# Substitutions in a minibinder against a KaiC-like protein

The target is a KaiC-like domain-containing protein from Methanomicrobiales.

Target sequence: MYSYQFGIPALDDQIGGLTSGANVLILAPPLSGAERIAYNLSFPSESEYSVLLSTDERASEILNFFKLNGTERRAIAIIDAITKSDLPNVPDTDRMKFIASPVDLTGISIKMSKMFSGIVDESLKTPKPGIFPPPIRFCVNSLSTFLMYRKLEVMYQFVHVISAKIKKNEWIGLYNGKLVVEG

Starting binder: DLLDEELKQGRVLVFKPSKDIKNLKPVPPNPPLKDKKKRKKVKKIIEKILGKKAKKQLKKYLEIAKEMLKFSKKGNPKDLINLVPLPPDFEEN

Computed backbone of the complex, before any changes:
Amino acid sequence: MYSYQFGIPALDDQIGGLTSGANVLILAPPLSGAERIAYNLSFPSESEYSVLLSTDERASEILNFFKLNGTERRAIAIIDAITKSDLPNVPDTDRMKFIASPVDLTGISIKMSKMFSGIVDESLKTPKPGIFPPPIRFCVNSLSTFLMYRKLEVMYQFVHVISAKIKKNEWIGLYNGKLVVEG
Amino acid sequence: DLLDEELKQGRVLVFKPSKDIKNLKPVPPNPPLKDKKKRKKVKKIIEKILGKKAKKQLKKYLEIAKEMLKFSKKGNPKDLINLVPLPPDFEEN
Repeated sequence: MYSYQFGIPALDDQIGGLTSGANVLILAPPLSGAERIAYNLSFPSESEYSVLLSTDERASEILNFFKLNGTERRAIAIIDAITKSDLPNVPDTDRMKFIASPVDLTGISIKMSKMFSGIVDESLKTPKPGIFPPPIRFCVNSLSTFLMYRKLEVMYQFVHVISAKIKKNEWIGLYNGKLVVEG
Repeated sequence: DLLDEELKQGRVLVFKPSKDIKNLKPVPPNPPLKDKKKRKKVKKIIEKILGKKAKKQLKKYLEIAKEMLKFSKKGNPKDLINLVPLPPDFEEN
């Protein structure tokens, strides 16, 4: 069974790494740097991939963070639910897919499935002994934005489908739950 | 109380931020599983940084966490981890 390591000794020592199918929920108070925490935990080890569903930061910002930390470009895949709102003609690629709005959970699900399939297919072309399916860290930034558009019960259904896919494929999930004080 | 249950099961880590995120340190260093006094202290820290007005939002996230746990292996506390970063300037006196 594959174990995902964060490369952060205090977390890895206390948790003992994450077994496949595990989820991490980041409960982020104001001004805690939740995005930076989520990206660090999503940072792929050698032979891993990271897939990020982003409603809160543009793909260019995410790539800049990962590039500054030495990540191989082909290891990063992003579903960006922001950029198309003011750049409607931005084209999809095999590692970057764009959604016009976080409201479109069906479109997100379709593009997520295409993204995962593309990674698995690429991994099959250069298979590594004892590593299949390819390890993936899936990150959602953020559940907070989805809850602005969707009722909690709809989000249960969305998370249910994602969690089942993560378990089946021996991946891990990381989710930002930003806490905003409104009063 | 959903937060106390997560603490009791060892699924909550509170940590201090650092300029170098790889130097994050949990607070407390041990999970407060069986020690009710330690769980109460950690819960108070979490409530202090979240404020009473954010409790409804926290409840929503913990309910989502329960949905994720439907796919976890029974009795494995590592199947879901709730990470709670402290604010950068947090001081515990």

All structures and outcomes here are computed predictions, plausible but untested by experiment.

## Design 1: Q57->I/I81->S

Binder helix residue Q57 hydrogen-bonds to the target's V180 backbone, while strand residue I81 packs against target I15. This binder is predicted to be a far weaker hit than the parent sequence, meaning the best so far, and has no reliable pose. Losing either the amide or the hydrophobic packing could be responsible.

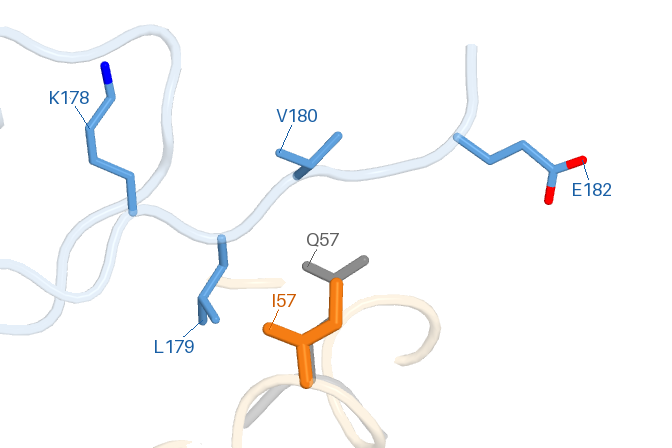
Q57->I near target L179, V180 and E182, with the old side chain gray, the new one orange and the target blue. In every panel, a dashed line is a polar contact in that particular model; the text follows the consensus of the predictions, so the two can differ.

## Design 2: F15->R/E67->S

The binder's F15 rests on target I37, and its E67 hydrogen-bonds to target H160. With these substitutions, it likely ranks far below the parent sequence. No convincing complex emerges. Arginine is a poor partner for isoleucine, and serine may be too short to reach the histidine.

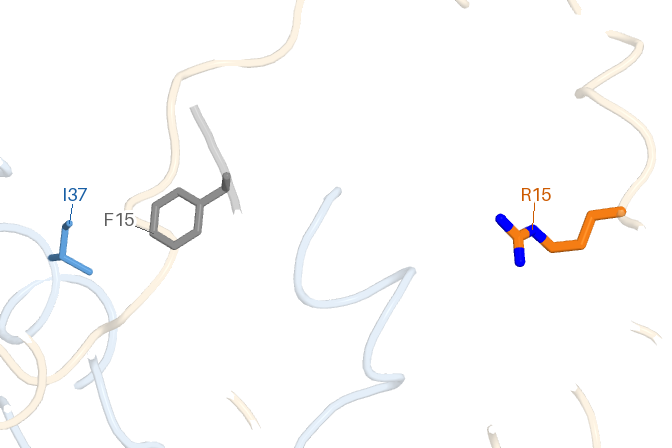
F15->R beside target I37, with the variant laid onto the earlier pose.

## Design 3: Y61->F/P85->D

Binder Y61 sits among target L27, L143, L147 and L179, hydrogen-bonding to S144 and the K178 backbone. Binder P85 touches target A28, P29 and I37. Predicted affinity drops sharply, and the pose is uncertain. Phenylalanine lacks the hydroxyl and aspartate brings charge to a nonpolar patch, so either could hurt.

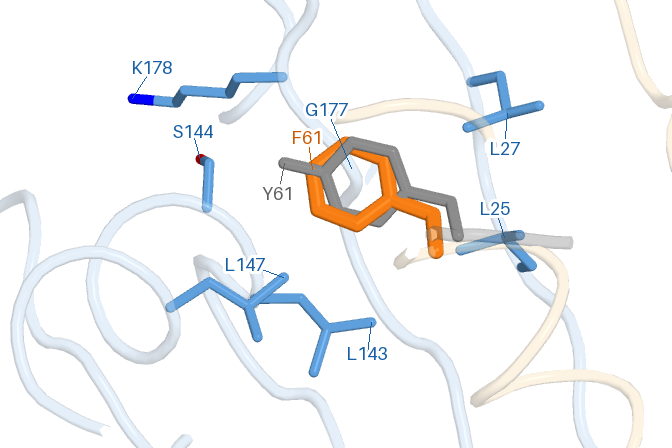
Y61->F among target L27, L143, S144, L147 and K178.

## Design 4: I21->L/K53->R

Both are binder loop residues, with I21 on target I37 and N40, and K53 on target V181. Basically, this pair leaves predicted binding as it was. L21 contacts target R36 and N40, while R53 only grazes target E182. Both swaps conserve the chemistry, which may explain the indifference. Neither is kept.

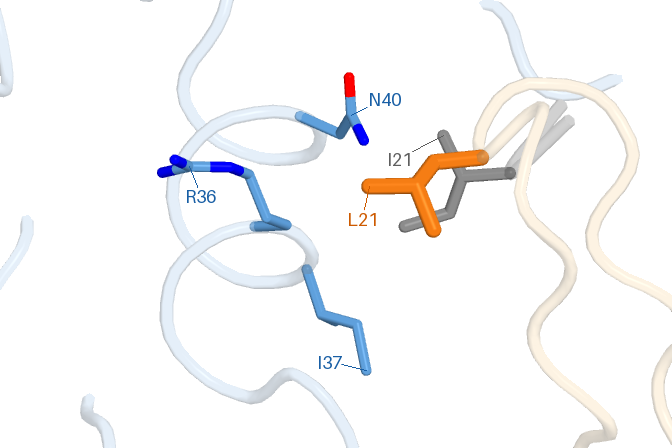
I21->L near target R36, I37 and N40.

## Design 5: L50->D/E67->D

L50, on the binder's second helix, packs against target P29 and L179, while E67 reaches target H160. Modelling suggests much poorer binding, with no trustworthy pose. A carboxylate probably suits the greasy L50 site badly, though shortening E67 could also contribute.

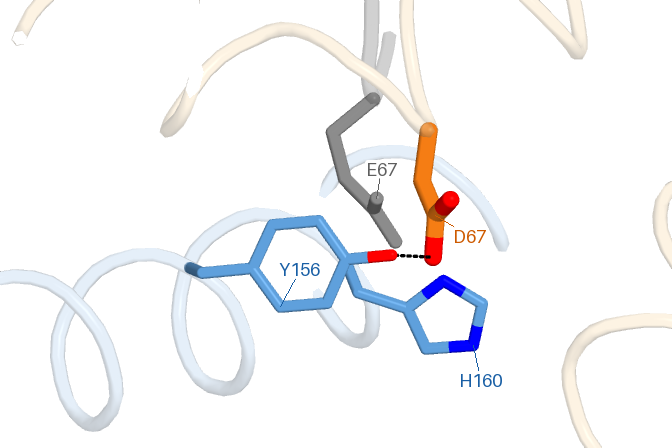
E67->D near target Y156 and H160.

## Design 6: I49->M/F71->L

Binder I49 only brushes target P29, and F71 lies against a target helix at H160, S163, A164 and K167. The variant is a stronger predicted hit and becomes the parent sequence. M49 now packs against target P29, while L71 keeps the helix contacts except K167. Methionine's reach is a plausible reason, but its effect is not isolated.

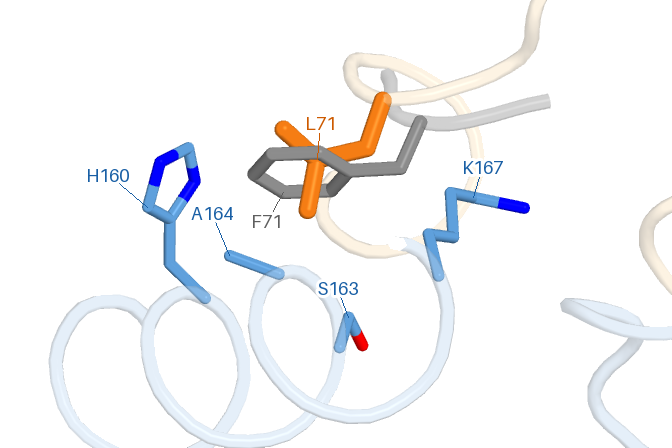
F71->L against target H160, S163, A164 and K167.

## Design 7: K60->E/P85->L

Binder K60 touches target L152, and strand residue P85 contacts target I26, A28, S32 and I37. This binder likely ranks above the parent sequence, so both substitutions carry forward. E60 still touches target L152. L85 packs against target A28 and I37 and adds a backbone hydrogen bond with L27. Unlike proline, leucine has a backbone NH, which may extend the strand pairing while keeping the contact nonpolar.

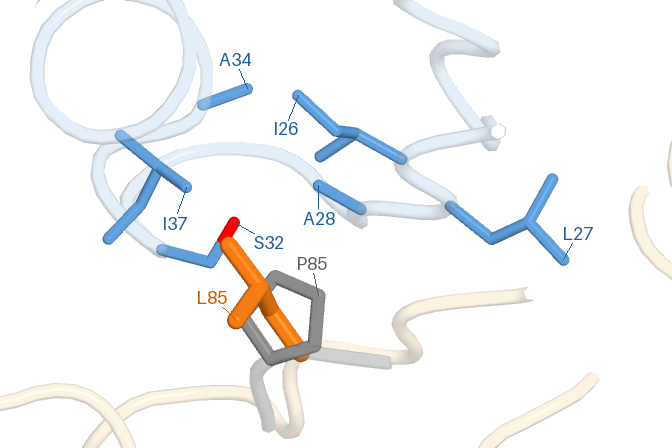
P85->L beside target L27, A28 and I37.

## Design 8: M68->L/L71->N

On the binder's third helix, M68 contacts target N23, V159 and Y175, and L71 contacts target H160, S163 and A164. Predicted affinity hardly moves, and the parent sequence stays. L68 keeps the same partners, while N71 hydrogen-bonds to target S163 and the H160 backbone. Those bonds may offset the lost hydrophobic surface.

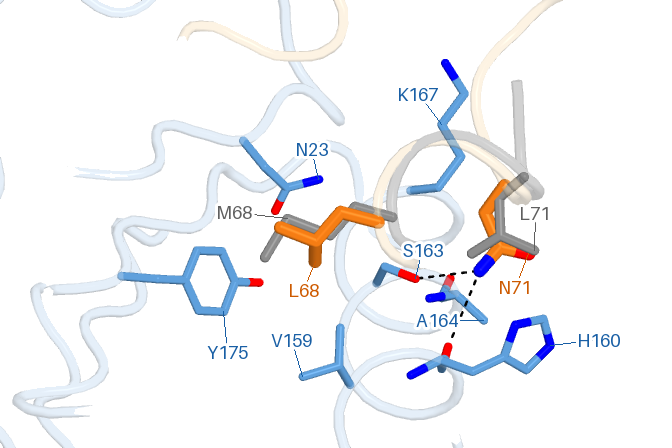
L71->N/M68->L near target N23, V159, H160, S163 and Y175.

## Design 9: I21->M/P88->V

In the binder's loops, I21 touches target I8, I37 and N40, and P88 touches target L31. The predicted effect is to reduce binding, so the pair is dropped. M21 keeps the same partners, but V88 has no lasting contact. Losing proline's packing or rigidity is a possible cause.

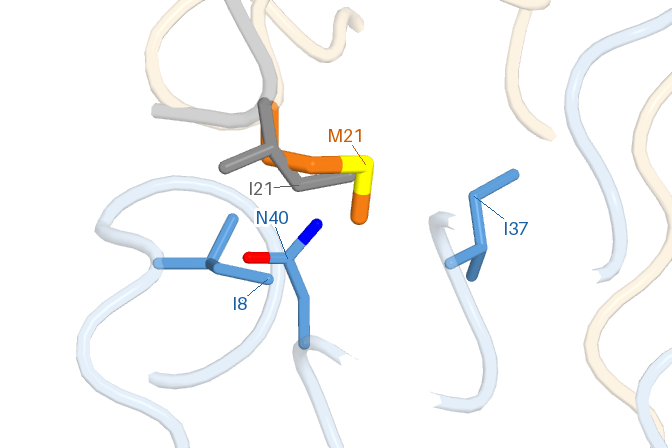
I21->M near target I8, I37 and N40.

## Design 10: N82->I/L85->I

Along the binder's pairing strand, N82 skims target L25 and L27, while L85 packs against target A28 and I37. The model suggests essentially unchanged binding, and neither is retained. I82 packs against both leucines, and I85 shifts to target A34 while keeping its backbone bond. Binder I21 loses contacts, perhaps cancelling any gain.

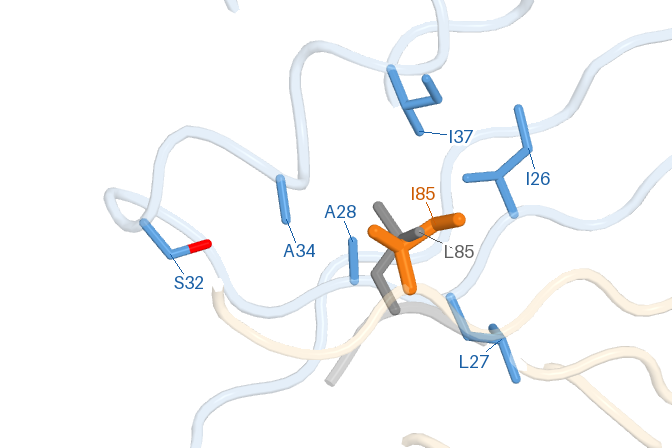
L85->I near target L27, A28, A34 and I37.

## Design 11: I21->F/L80->F

Binder I21 contacts target I8, I37 and N40, and strand residue L80 contacts target N23. The result is a comparable predicted hit, leaving the parent sequence in place. F21 moves to target S32, G33 and R36, and F80 adds target L25. The rings seem to be accommodated without improving the overall fit.

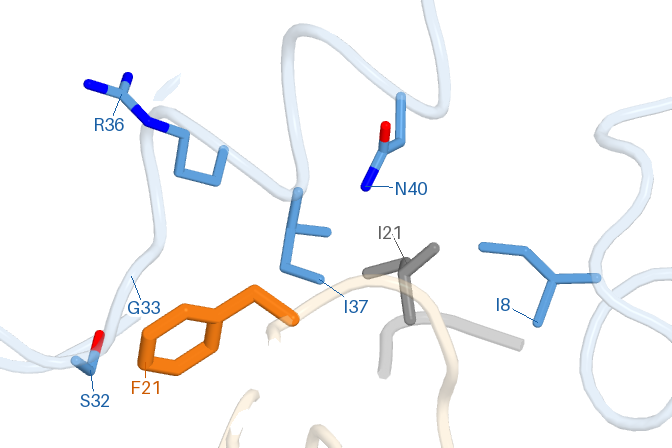
I21->F near target S32, G33, R36 and N40.

## Design 12: Y61->N/I64->M

Binder Y61 fills the leucine-lined site around target S144, and I64 packs nearby against target L143, L147, L152, Y156 and V159. This binder likely ranks below the parent sequence and is discarded. N61 reaches only target L27 and G177, and M64 loses L152. Asparagine probably leaves the site underfilled, although M64 may share the blame.

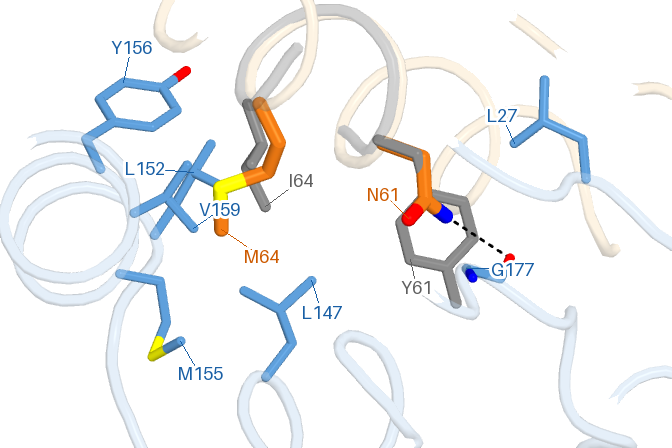
Y61->N/I64->M near target L27, L147, L152, Y156 and G177.

## Design 13: K53->I/A54->S/L71->F

Binder loop residues K53 and A54 barely reach the target's tail, at E182 and L179/V180 respectively. L71 sits on target H160, S163 and A164. Predicted affinity moves upward, and all three enter the parent sequence. I53 packs against target P29, L179, V180 and V181, S54 makes no stable contact, and F71 keeps leucine's partners. The new hydrophobic cluster is the likeliest explanation, though it is not tested alone.

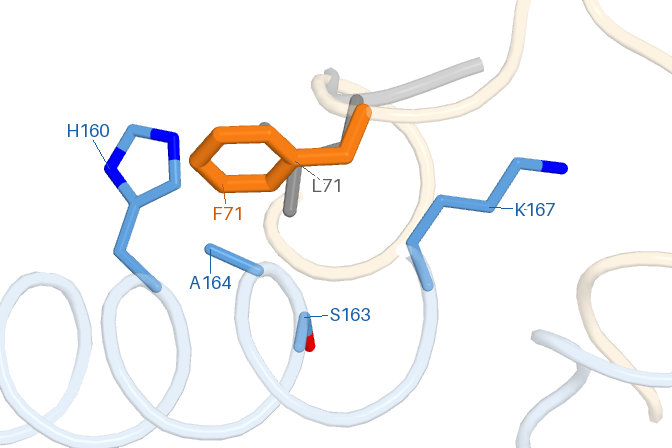
L71->F against target H160, S163 and A164.

## Design 14: Q57->R/L58->Y

Binder Q57 hydrogen-bonds to target E182 and the V180 backbone, and L58 touches target L27. This pair is expected to reduce binding and is not kept. R57 leaves the tail for target L147, Y58 adds target L179, and binder I53 loses target P29. The bulkier pair may disturb the packing around the tail.

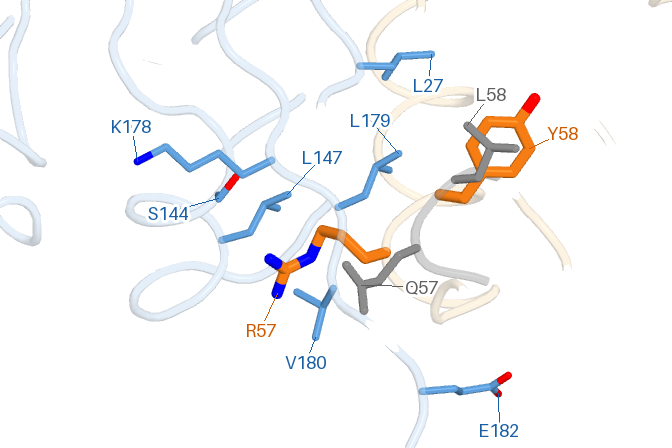
Q57->R/L58->Y near target L27, L147, L179, V180 and E182.

## Design 15: Q57->R/Y61->K

Binder Q57 holds the target's tail, while Y61 bonds to target S144 and the K178 backbone. The prediction suggests about the same binding, so the parent sequence stands. R57 now forms a salt bridge with target E182. K61 loses tyrosine's hydrogen bonds but packs against target L27, S144, L147 and G177. Its long aliphatic stem may partly replace the ring, with the salt bridge perhaps compensating.

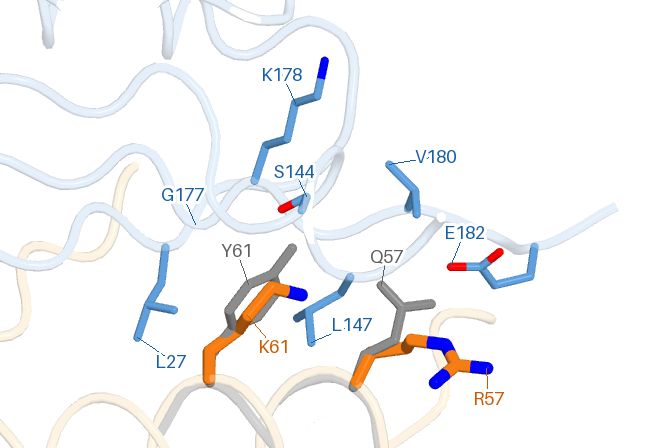
Y61->K/Q57->R near target L27, S144, L147 and E182.

## Design 16: K70->R/L85->E

Binder K70 grazes target H160, and L85 packs against target I26, A28 and I37. The variant is predicted to be a far weaker hit and is dropped. R70 has no consistent contact. E85 keeps the backbone bond and hydrogen-bonds to target S32, but still sits against A28 and I37. Burying charge there is the probable cost, consistent with the design carrying P85->D.

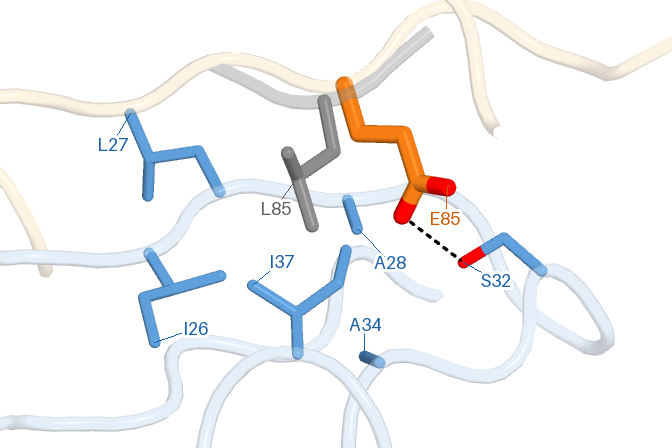
L85->E near target L27, A28, S32 and I37.

## The resulting binder

Design 13 is the best overall, with a confidently modelled interface and far better predicted binding than the start. It carries I49->M/K53->I/A54->S/K60->E/P85->L, with position 71 back to phenylalanine.

Final sequence: DLLDEELKQGRVLVFKPSKDIKNLKPVPPNPPLKDKKKRKKVKKIIEKMLGKISKKQLKEYLEIAKEMLKFSKKGNPKDLINLVLLPPDFEEN

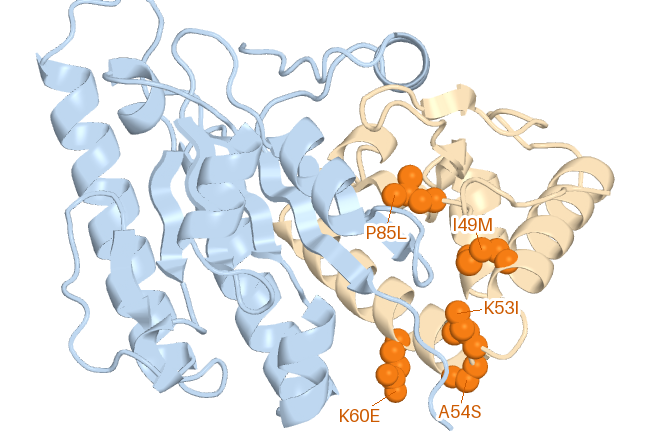
The final complex, with the target pale blue, the binder pale orange and side chains that differ from the start as orange spheres.

## What this target wants

The predictions favor a binder strand, around positions 79 to 85, pairing with the backbone of target N23, L25 and L27. Position 85 does best with a nonpolar residue that has a backbone NH, such as leucine or isoleucine. Hydrophobic side chains at binder 49 and 53 suit target P29 and the tail from L179 to V181.

On the binder's third helix, the predictions favor a long hydrogen-bonding residue at 57, tyrosine at 61 (lysine is tolerated alongside R57), and nonpolar packing at 64 and 68. Binder positions 21 and 71 accept several side chains.

The models argue against acidic residues at binder 50 or 85, arginine at 15, short side chains at 61, 67 or 81, and replacing P88. Each was tried only alongside another substitution, so these cautions remain inferences.